Interviewer: The target is a type II secretion system protein GspE N-terminal domain-containing protein from Chromatiaceae: MRIEATDSLDFPVFFGRFLVLSGLLTDDDIAEASALQKDLAATAFFILIERRLLSVEDMARALAYQREHLTRFPDALSALKILPPARIADAMRLAQSNRIRLGEILVLQGKITRKELEDALRRHRAHQGSLGLEKPMGIE

The starting design is a 65-residue minibinder: DEARRRLEAIVQRSINVFKNAFRRNGIPYEEYFGNLDELEISEFGAFVRRARELLAEKARELAAQ

The predicted pose of the binder on its target:
């Protein structure tokens, strides 16, 4: 009956919330996976330092700028003139290569199977599409 | 069980990135952390937060030079 609960929603939801509302997982399951995802995402910034694409000082400046101006990280690098556009693109490509999606983390934690994940992603796209949205929300 | 081992490997690769970043910046991470080869996944978040603090401190030191 979990599918029926989400069928009554008349607004878009992020993928993690969709999993909870559909009854597949609990709020604690999503919180745990999201926390690990956030901690793993921090690795991307340190890879830039490790590879000497960005200095520790410039990383600190960019993060502070991002927090103060609520901008994306590459926009902070550009605004502060830390790197030219081509080098920003290289840095972001390297950082993106380490990204692990929430669904993959949930599978690795044993909270859902890969088949359950694929089915849930399909249903989430259908839900969002029924509301006129083309782009997925929060599946990353 | 296999999924757990893969997750542990992913976390360990992340820890190695931090170790290397510390080494390249003259941060003696061995003095700040215990045996990182035995870090539990549940402890990873605390490690990341402290690792970020150490790099921020290094950045302030370099800016003051």
């Amino acid at each position: 009956m979990r599918i029926e609960a989400t069928d009554s929603l008349d607004f878009p939801v992020f993928f993690g919330r969709f999993l909870v509302l559909s009854g597949l997982l609990t709020d604690d399951d999503i919180a745990e996976a999201s926390a690990l995802q956030k901690d793993l995402a921090a690795t991307a910034f340190f890879i830039l330092i490790e590879r000497r694409l960005l200095s520790v000082e410039d990383m600190a400046r960019a993060l502070a700028y991002q927090r103060e101006h609520l901008t994306r990280f590459p926009d902070a690098l550009s605004a502060l003139k830390i790197l030219p556009p081509a080098r920003i693109a290289d840095a972001m490509r390297l950082a993106q290569s380490n990204r692990i999606r929430l669904g993959e983390i949930l599978v690795l934690q044993g909270k859902i199977t890969r088949k359950e994940l694929e089915d849930a992603l399909r249903r989430h796209r259908a839900h969002q599409g029924s509301l006129g949205l083309e782009k997925p929300m929060g599946i990353e | 069980d296999e999924a757990r081992r893969r997750l542990e490997a992913i976390v360990q690769r992340s820890i190695n990135v931090f170790k290397n970043a510390f080494r390249r910046n003259g941060i003696p991470y061995e003095e700040y952390f215990g045996n990182l080869d035995e870090l539990e996944i549940s402890e990873f978040g605390a490690f990341v937060r402290r690792a970020r603090e150490l790099l921020a401190e290094k950045a302030r030191e370099l800016a003051a030079q």

Where do they meet?

Designer: The binder lays two helices across a largely helical site. The target's F46, I49 and V56 form a hydrophobic patch, with L36, L40 and L108 further along and the acidic D39, E50 and E104 nearby. All structures and binding outcomes here come from computation, not experiment.

Interviewer: The first round pairs R24K with F44D. Binder R24 hydrogen-bonds to the backbone of target E50, and F44 rests on target L36, D39 and L40. Are these mutations deleterious?

Designer: Yes, severely, in the prediction. No reliable pose emerges. Aspartate puts a negative charge beside target D39 and strips cover from the leucines, a plausible cause, though R24K may contribute.

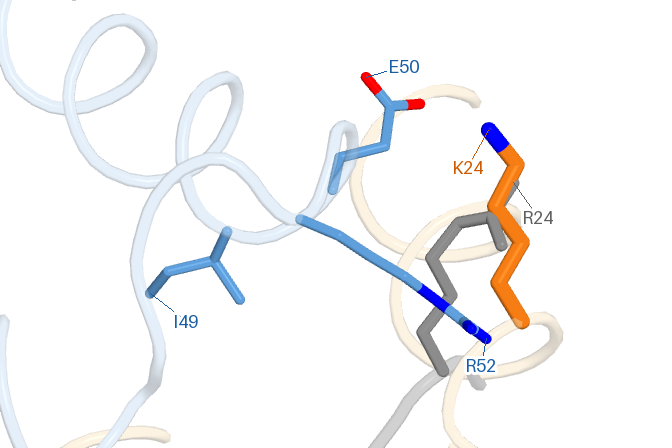
R24K overlaid on the earlier pose near target I49, E50 and R52, with the old side chain gray, the new orange and target residues blue. These views use one predicted model apiece and draw its polar contacts as dashes; only those that persist from model to model count as bonds in the text.

Interviewer: Rate L7I with F18P. Binder L7 touches target L36 and L108, while F18 covers target A42, T43 and F46.

Designer: Most likely very harmful. I7 keeps both contacts, but P18 reaches only F46, and binder S14 loses its hydrogen bond to T43. Proline probably distorts the first helix.

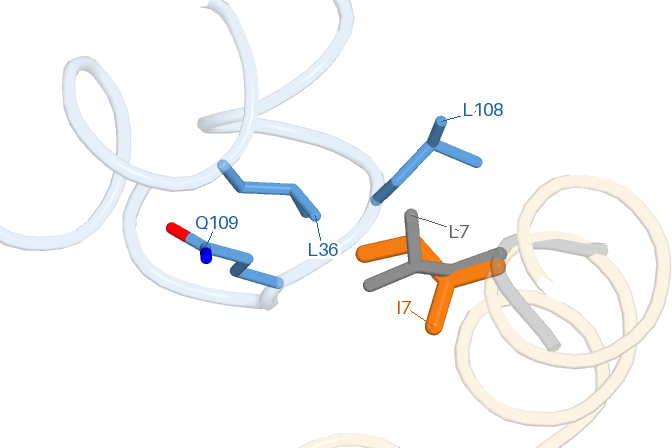
L7I beside target L36, L108 and Q109.

Interviewer: Binder A3 touches target L108, and R24 lies against target E50. If A3E and R24S were the only differences from the baseline, would binding remain the same?

Designer: Yes, about the same is predicted. E3 adds target V107, while S24 gives up the hydrogen bond and only grazes target I49 and R52. Either that bond matters little or the changes offset each other.

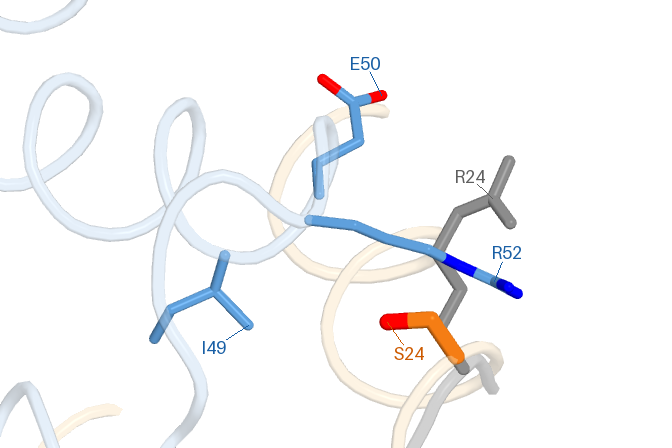
R24S near target I49, E50 and R52.

Interviewer: Is L7I with R52M an upgrade? Binder L7 meets target L36 and L108, and the binder's R52 leans on target F46.

Designer: No, it's a large predicted downgrade. I7 trades L36 for I100, and M52 moves to target F45 and M59. Both L7I variants fare badly, so a beta-branched residue may fit poorly there, but neither isolates it.

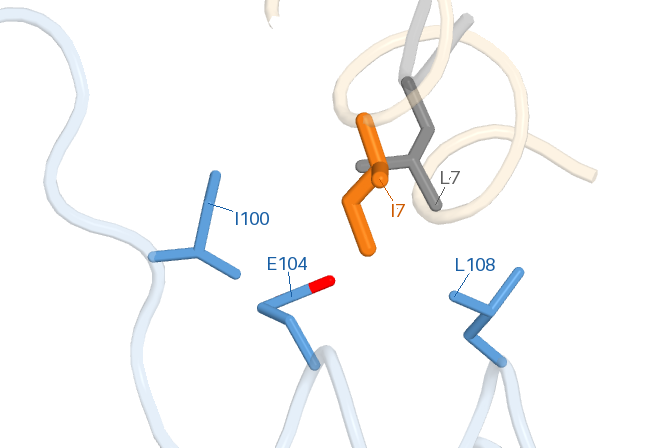
L7I near target I100, E104 and L108, with the old binder overlaid on the new pose.

Interviewer: Next come R6A and F18N. Binder R6 forms a salt bridge with target E104, and F18 spans target A42, T43 and F46. Are they deleterious?

Designer: Yes, strongly, as modelled. The pose shifts, the salt bridge goes, and N18 retains only F46. Losing a charge pair and a ring together probably loosens the first helix's hold.

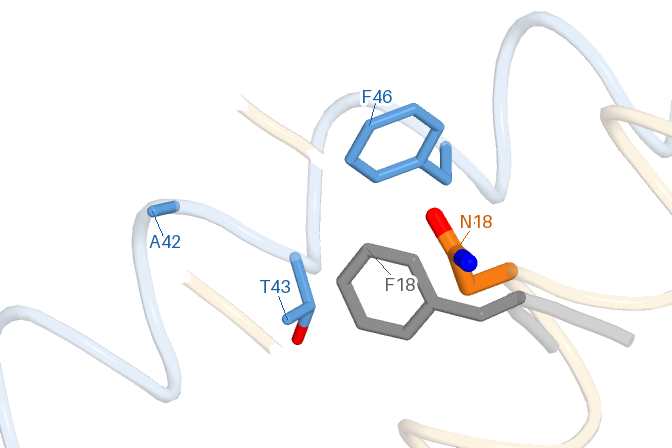
F18N beside target A42, T43 and F46.

Interviewer: Rate N25I with F44S. Binder N25 touches target V56, and F44 sits against target L36, D39 and L40.

Designer: Very harmful, most likely, with no dependable placement of the binder. That happens with both small polar replacements for F44, suggesting its hydrophobic bulk matters, although each comes with another mutation.

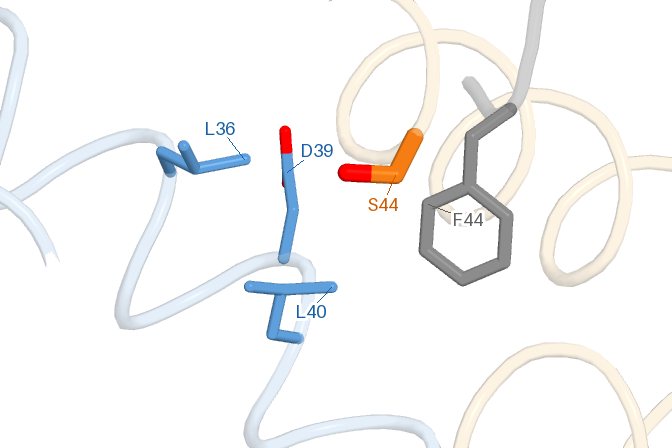
F44S near target L36, D39 and L40.

Interviewer: Binder G45 skims target D39, and L55 nestles among target F46, I49 and V56. With G45K and L55G, would binding stay the same?

Designer: No, it is expected to fall sharply, and the pose is uncertain. Glycine removes the side chain from the hydrophobic patch and favors helix poorly, which could outweigh any attraction between K45 and D39.

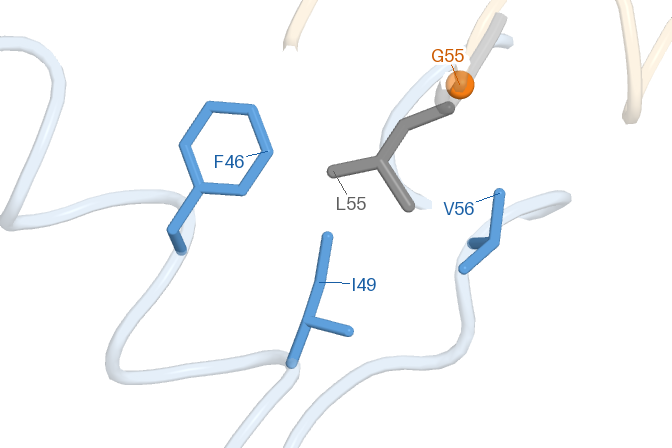
L55G overlaid on the earlier pose near target F46, I49 and V56.

Interviewer: Is I41V with A51N an upgrade? Binder I41 has no steady target contact, and A51 just brushes target F46.

Designer: No, a steep downgrade in the model. The binder shifts, bringing V41 to target V56 and losing hydrogen bonds to T43 and E50. The old contacts don't explain so large an effect.

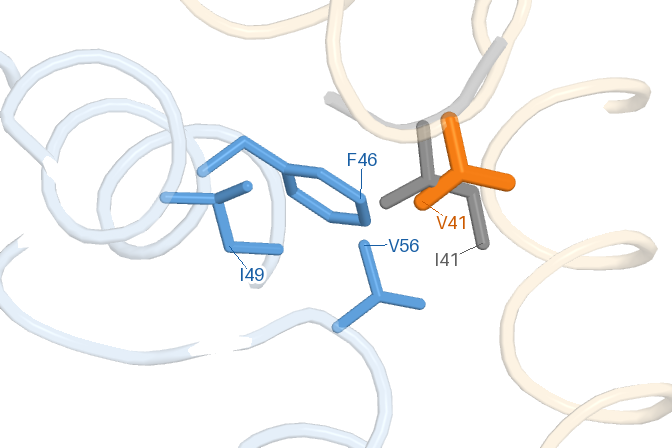
I41V near target F46, I49 and V56, with the old binder overlaid on the new pose.

Interviewer: Are L7Y and L55N deleterious? Binder L7 contacts target L36 and L108, and L55 contacts target F46, I49 and V56.

Designer: Yes, heavily so by prediction. Y7 adds target L40 and I100, and N55 hydrogen-bonds to the backbone of V56 but leaves F46 and I49. The new contacts apparently can't replace a leucine on that patch, though tyrosine may also crowd its neighbors.

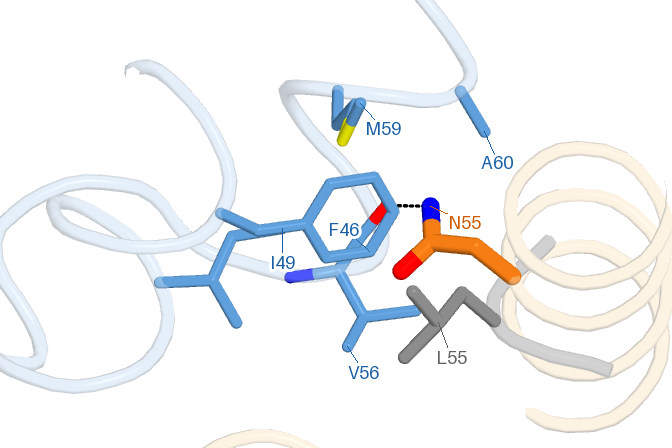
L55N among target F46, I49, V56, M59 and A60.

Interviewer: Rate A3I with R24Y. Binder A3 meets target L108, and R24 bonds to the backbone of target E50.

Designer: Harmful, most likely. I3 adds target E104, and Y24 lies against target E50 and R52 without the bond. Binder L7 loses L36 and A21 loses E50, so the added bulk may disturb nearby packing.

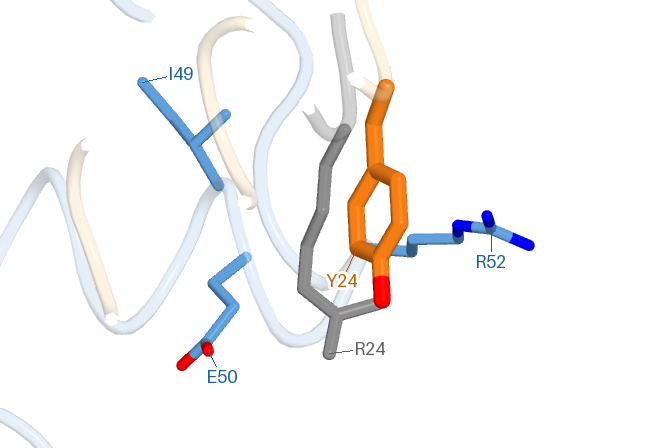
R24Y beside target I49, E50 and R52.

Interviewer: Binder A21 faces target F46, I49 and E50, and N25 touches target V56. Would A21N with N25T leave binding unchanged?

Designer: No, the model has it dropping greatly, with no trustworthy pose. Asparagine at 21 would bury a polar amide against hydrophobic residues, which seems the likelier problem.

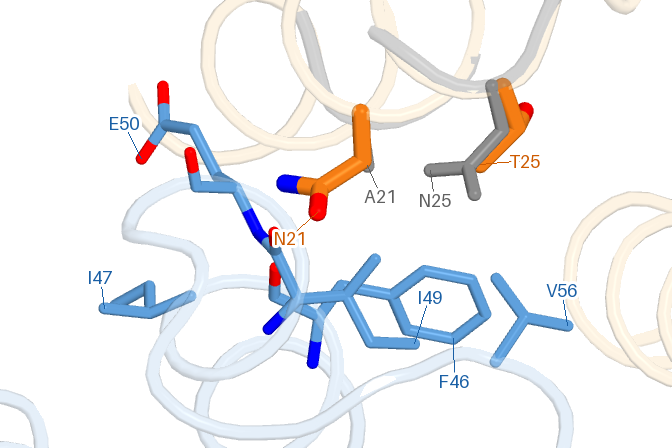
A21N and N25T overlaid on the earlier pose near target F46, I47, I49, E50 and V56.

Interviewer: Is S14K with A21V an upgrade? Binder S14 hydrogen-bonds to target T43, and A21 sits by target F46, I49 and E50.

Designer: Yes, a predicted upgrade, and both mutations enter the baseline. K14 stretches along target L40 and T43 to hydrogen-bond with N98. V21 keeps alanine's partners and probably fills the space more snugly. Either or both could be responsible.

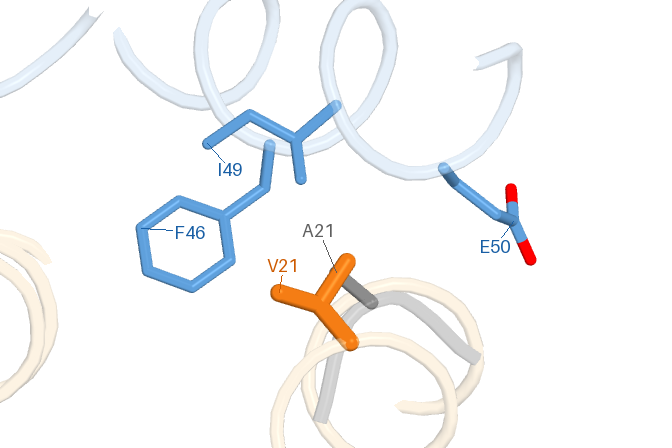
A21V against target F46, I49 and E50.

Interviewer: In this baseline, binder R49 forms a salt bridge with target D39, and binder R52 touches target F45 and F46. Are R49E and R52K deleterious?

Designer: No, they're predicted to be neutral, and the baseline stands. E49 has no steady contact, and K52 keeps only F45. The salt bridge appears dispensable.

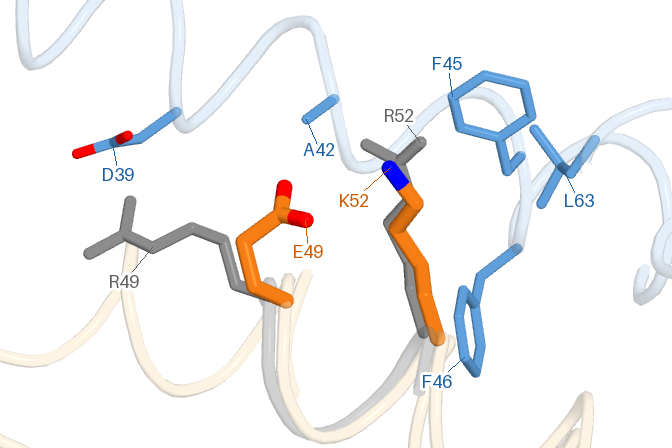
R52K and R49E near target D39, A42, F45, F46 and L63.

Interviewer: Rate F18H with R52F. Binder F18 rests on target T43 and F46, and binder R52 on target F45 and F46.

Designer: Beneficial, most likely, and both are carried forward. H18 keeps those contacts and hydrogen-bonds to T43; unlike proline or asparagine, it preserves an aromatic ring. F52 settles among target A42, F45, F46 and L63, where a ring may fit better than flexible arginine, lysine or methionine. The credit can't be divided.

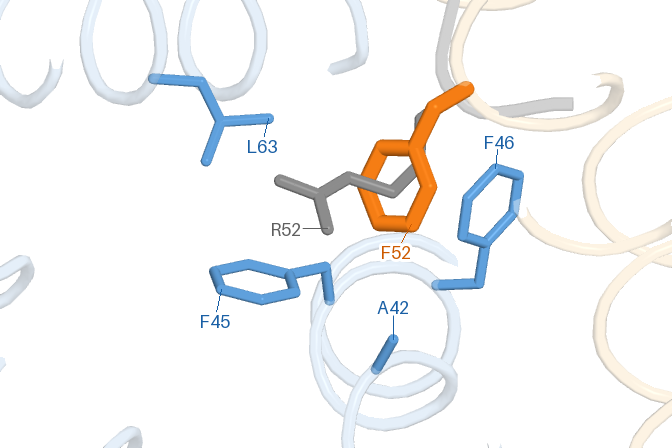
R52F among target A42, F45, F46 and L63.

Interviewer: Binder N16 has no steady contact, and L62 grazes target E57. With N16Q and L62R, would binding remain the same?

Designer: Yes, roughly, in the prediction, so neither is kept. Q16 stays clear of the target and R62 forms no salt bridge with E57. Both seem peripheral. H18's hydrogen bond also disappears, hinting that it isn't essential.

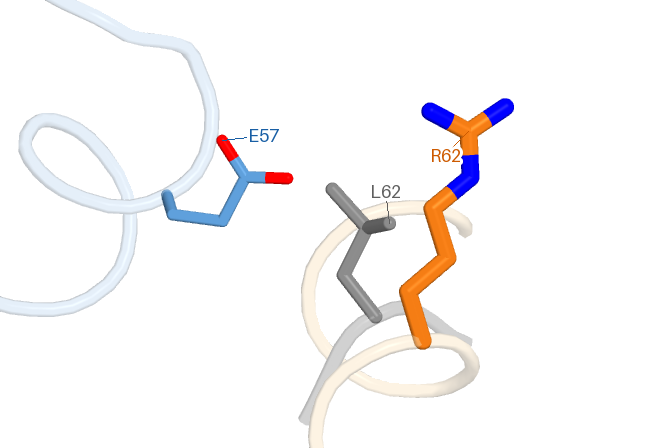
L62R near target E57.

Interviewer: Is R6F with A59L an upgrade? Binder R6 pairs with target E104 and touches L108, while A59 lightly meets target V56, E57 and A60.

Designer: No, it's a major computed downgrade, without a convincing pose. Phenylalanine can't make the salt bridge, and leucine may be too large at 59.

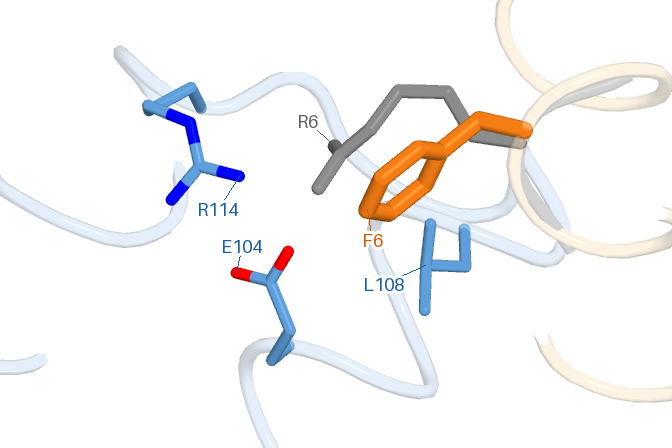
R6F overlaid on the earlier pose near target E104, L108 and R114.

Interviewer: Are R24S and A59E deleterious? Binder R24 bonds to the backbone of target E50, and A59 lies close to target V56, E57 and A60.

Designer: Yes, predicted binding weakens. S24 loses steady contact, and E59 touches V56. Since R24S was tolerated alongside A3E, I suspect the glutamate near acidic E57, though the baseline has changed since then.

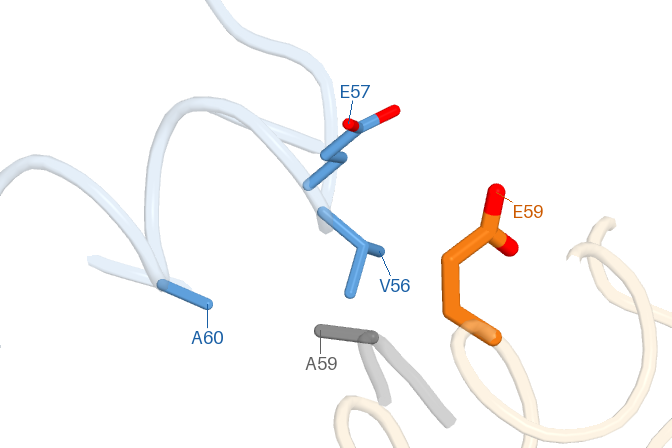
A59E near target V56, E57 and A60.

Interviewer: Which design comes out best overall?

Designer: The one carrying S14K, F18H, A21V and R52F, which has a confidently modelled interface and is predicted to bind better than the start: DEARRRLEAIVQRKINVHKNVFRRNGIPYEEYFGNLDELEISEFGAFVRRAFELLAEKARELAAQ

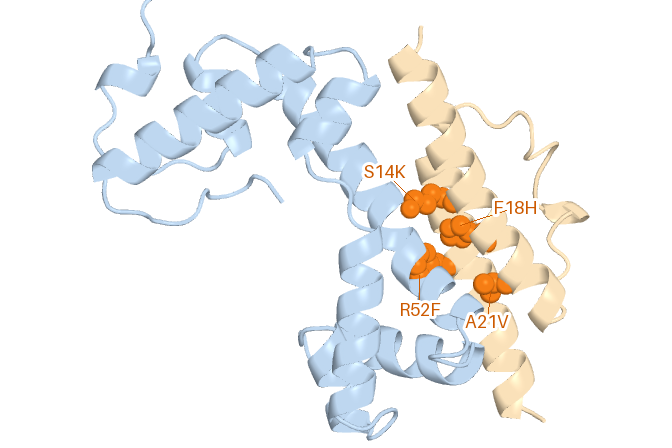
The final complex, with the target pale blue, the binder pale orange and side chains that differ from the start as orange spheres.

Interviewer: So what does this target want from a binder?

Designer: The predictions favor hydrophobic cover around target F46: valine at binder position 21, phenylalanine at 52 and leucine at 55, with an aromatic ring at 18. They also favor F44 over target L40, L7 against target L108, arginine at 6 for target E104, and lysine at 14 reaching target N98. Binder positions 16, 49 and 62 look tolerant. They disfavor small polar residues at 18, 21, 44 and 55, proline at 18, glycine at 55, and larger or acidic residues at 59. Since every round pairs two mutations, each single-position preference remains an inference.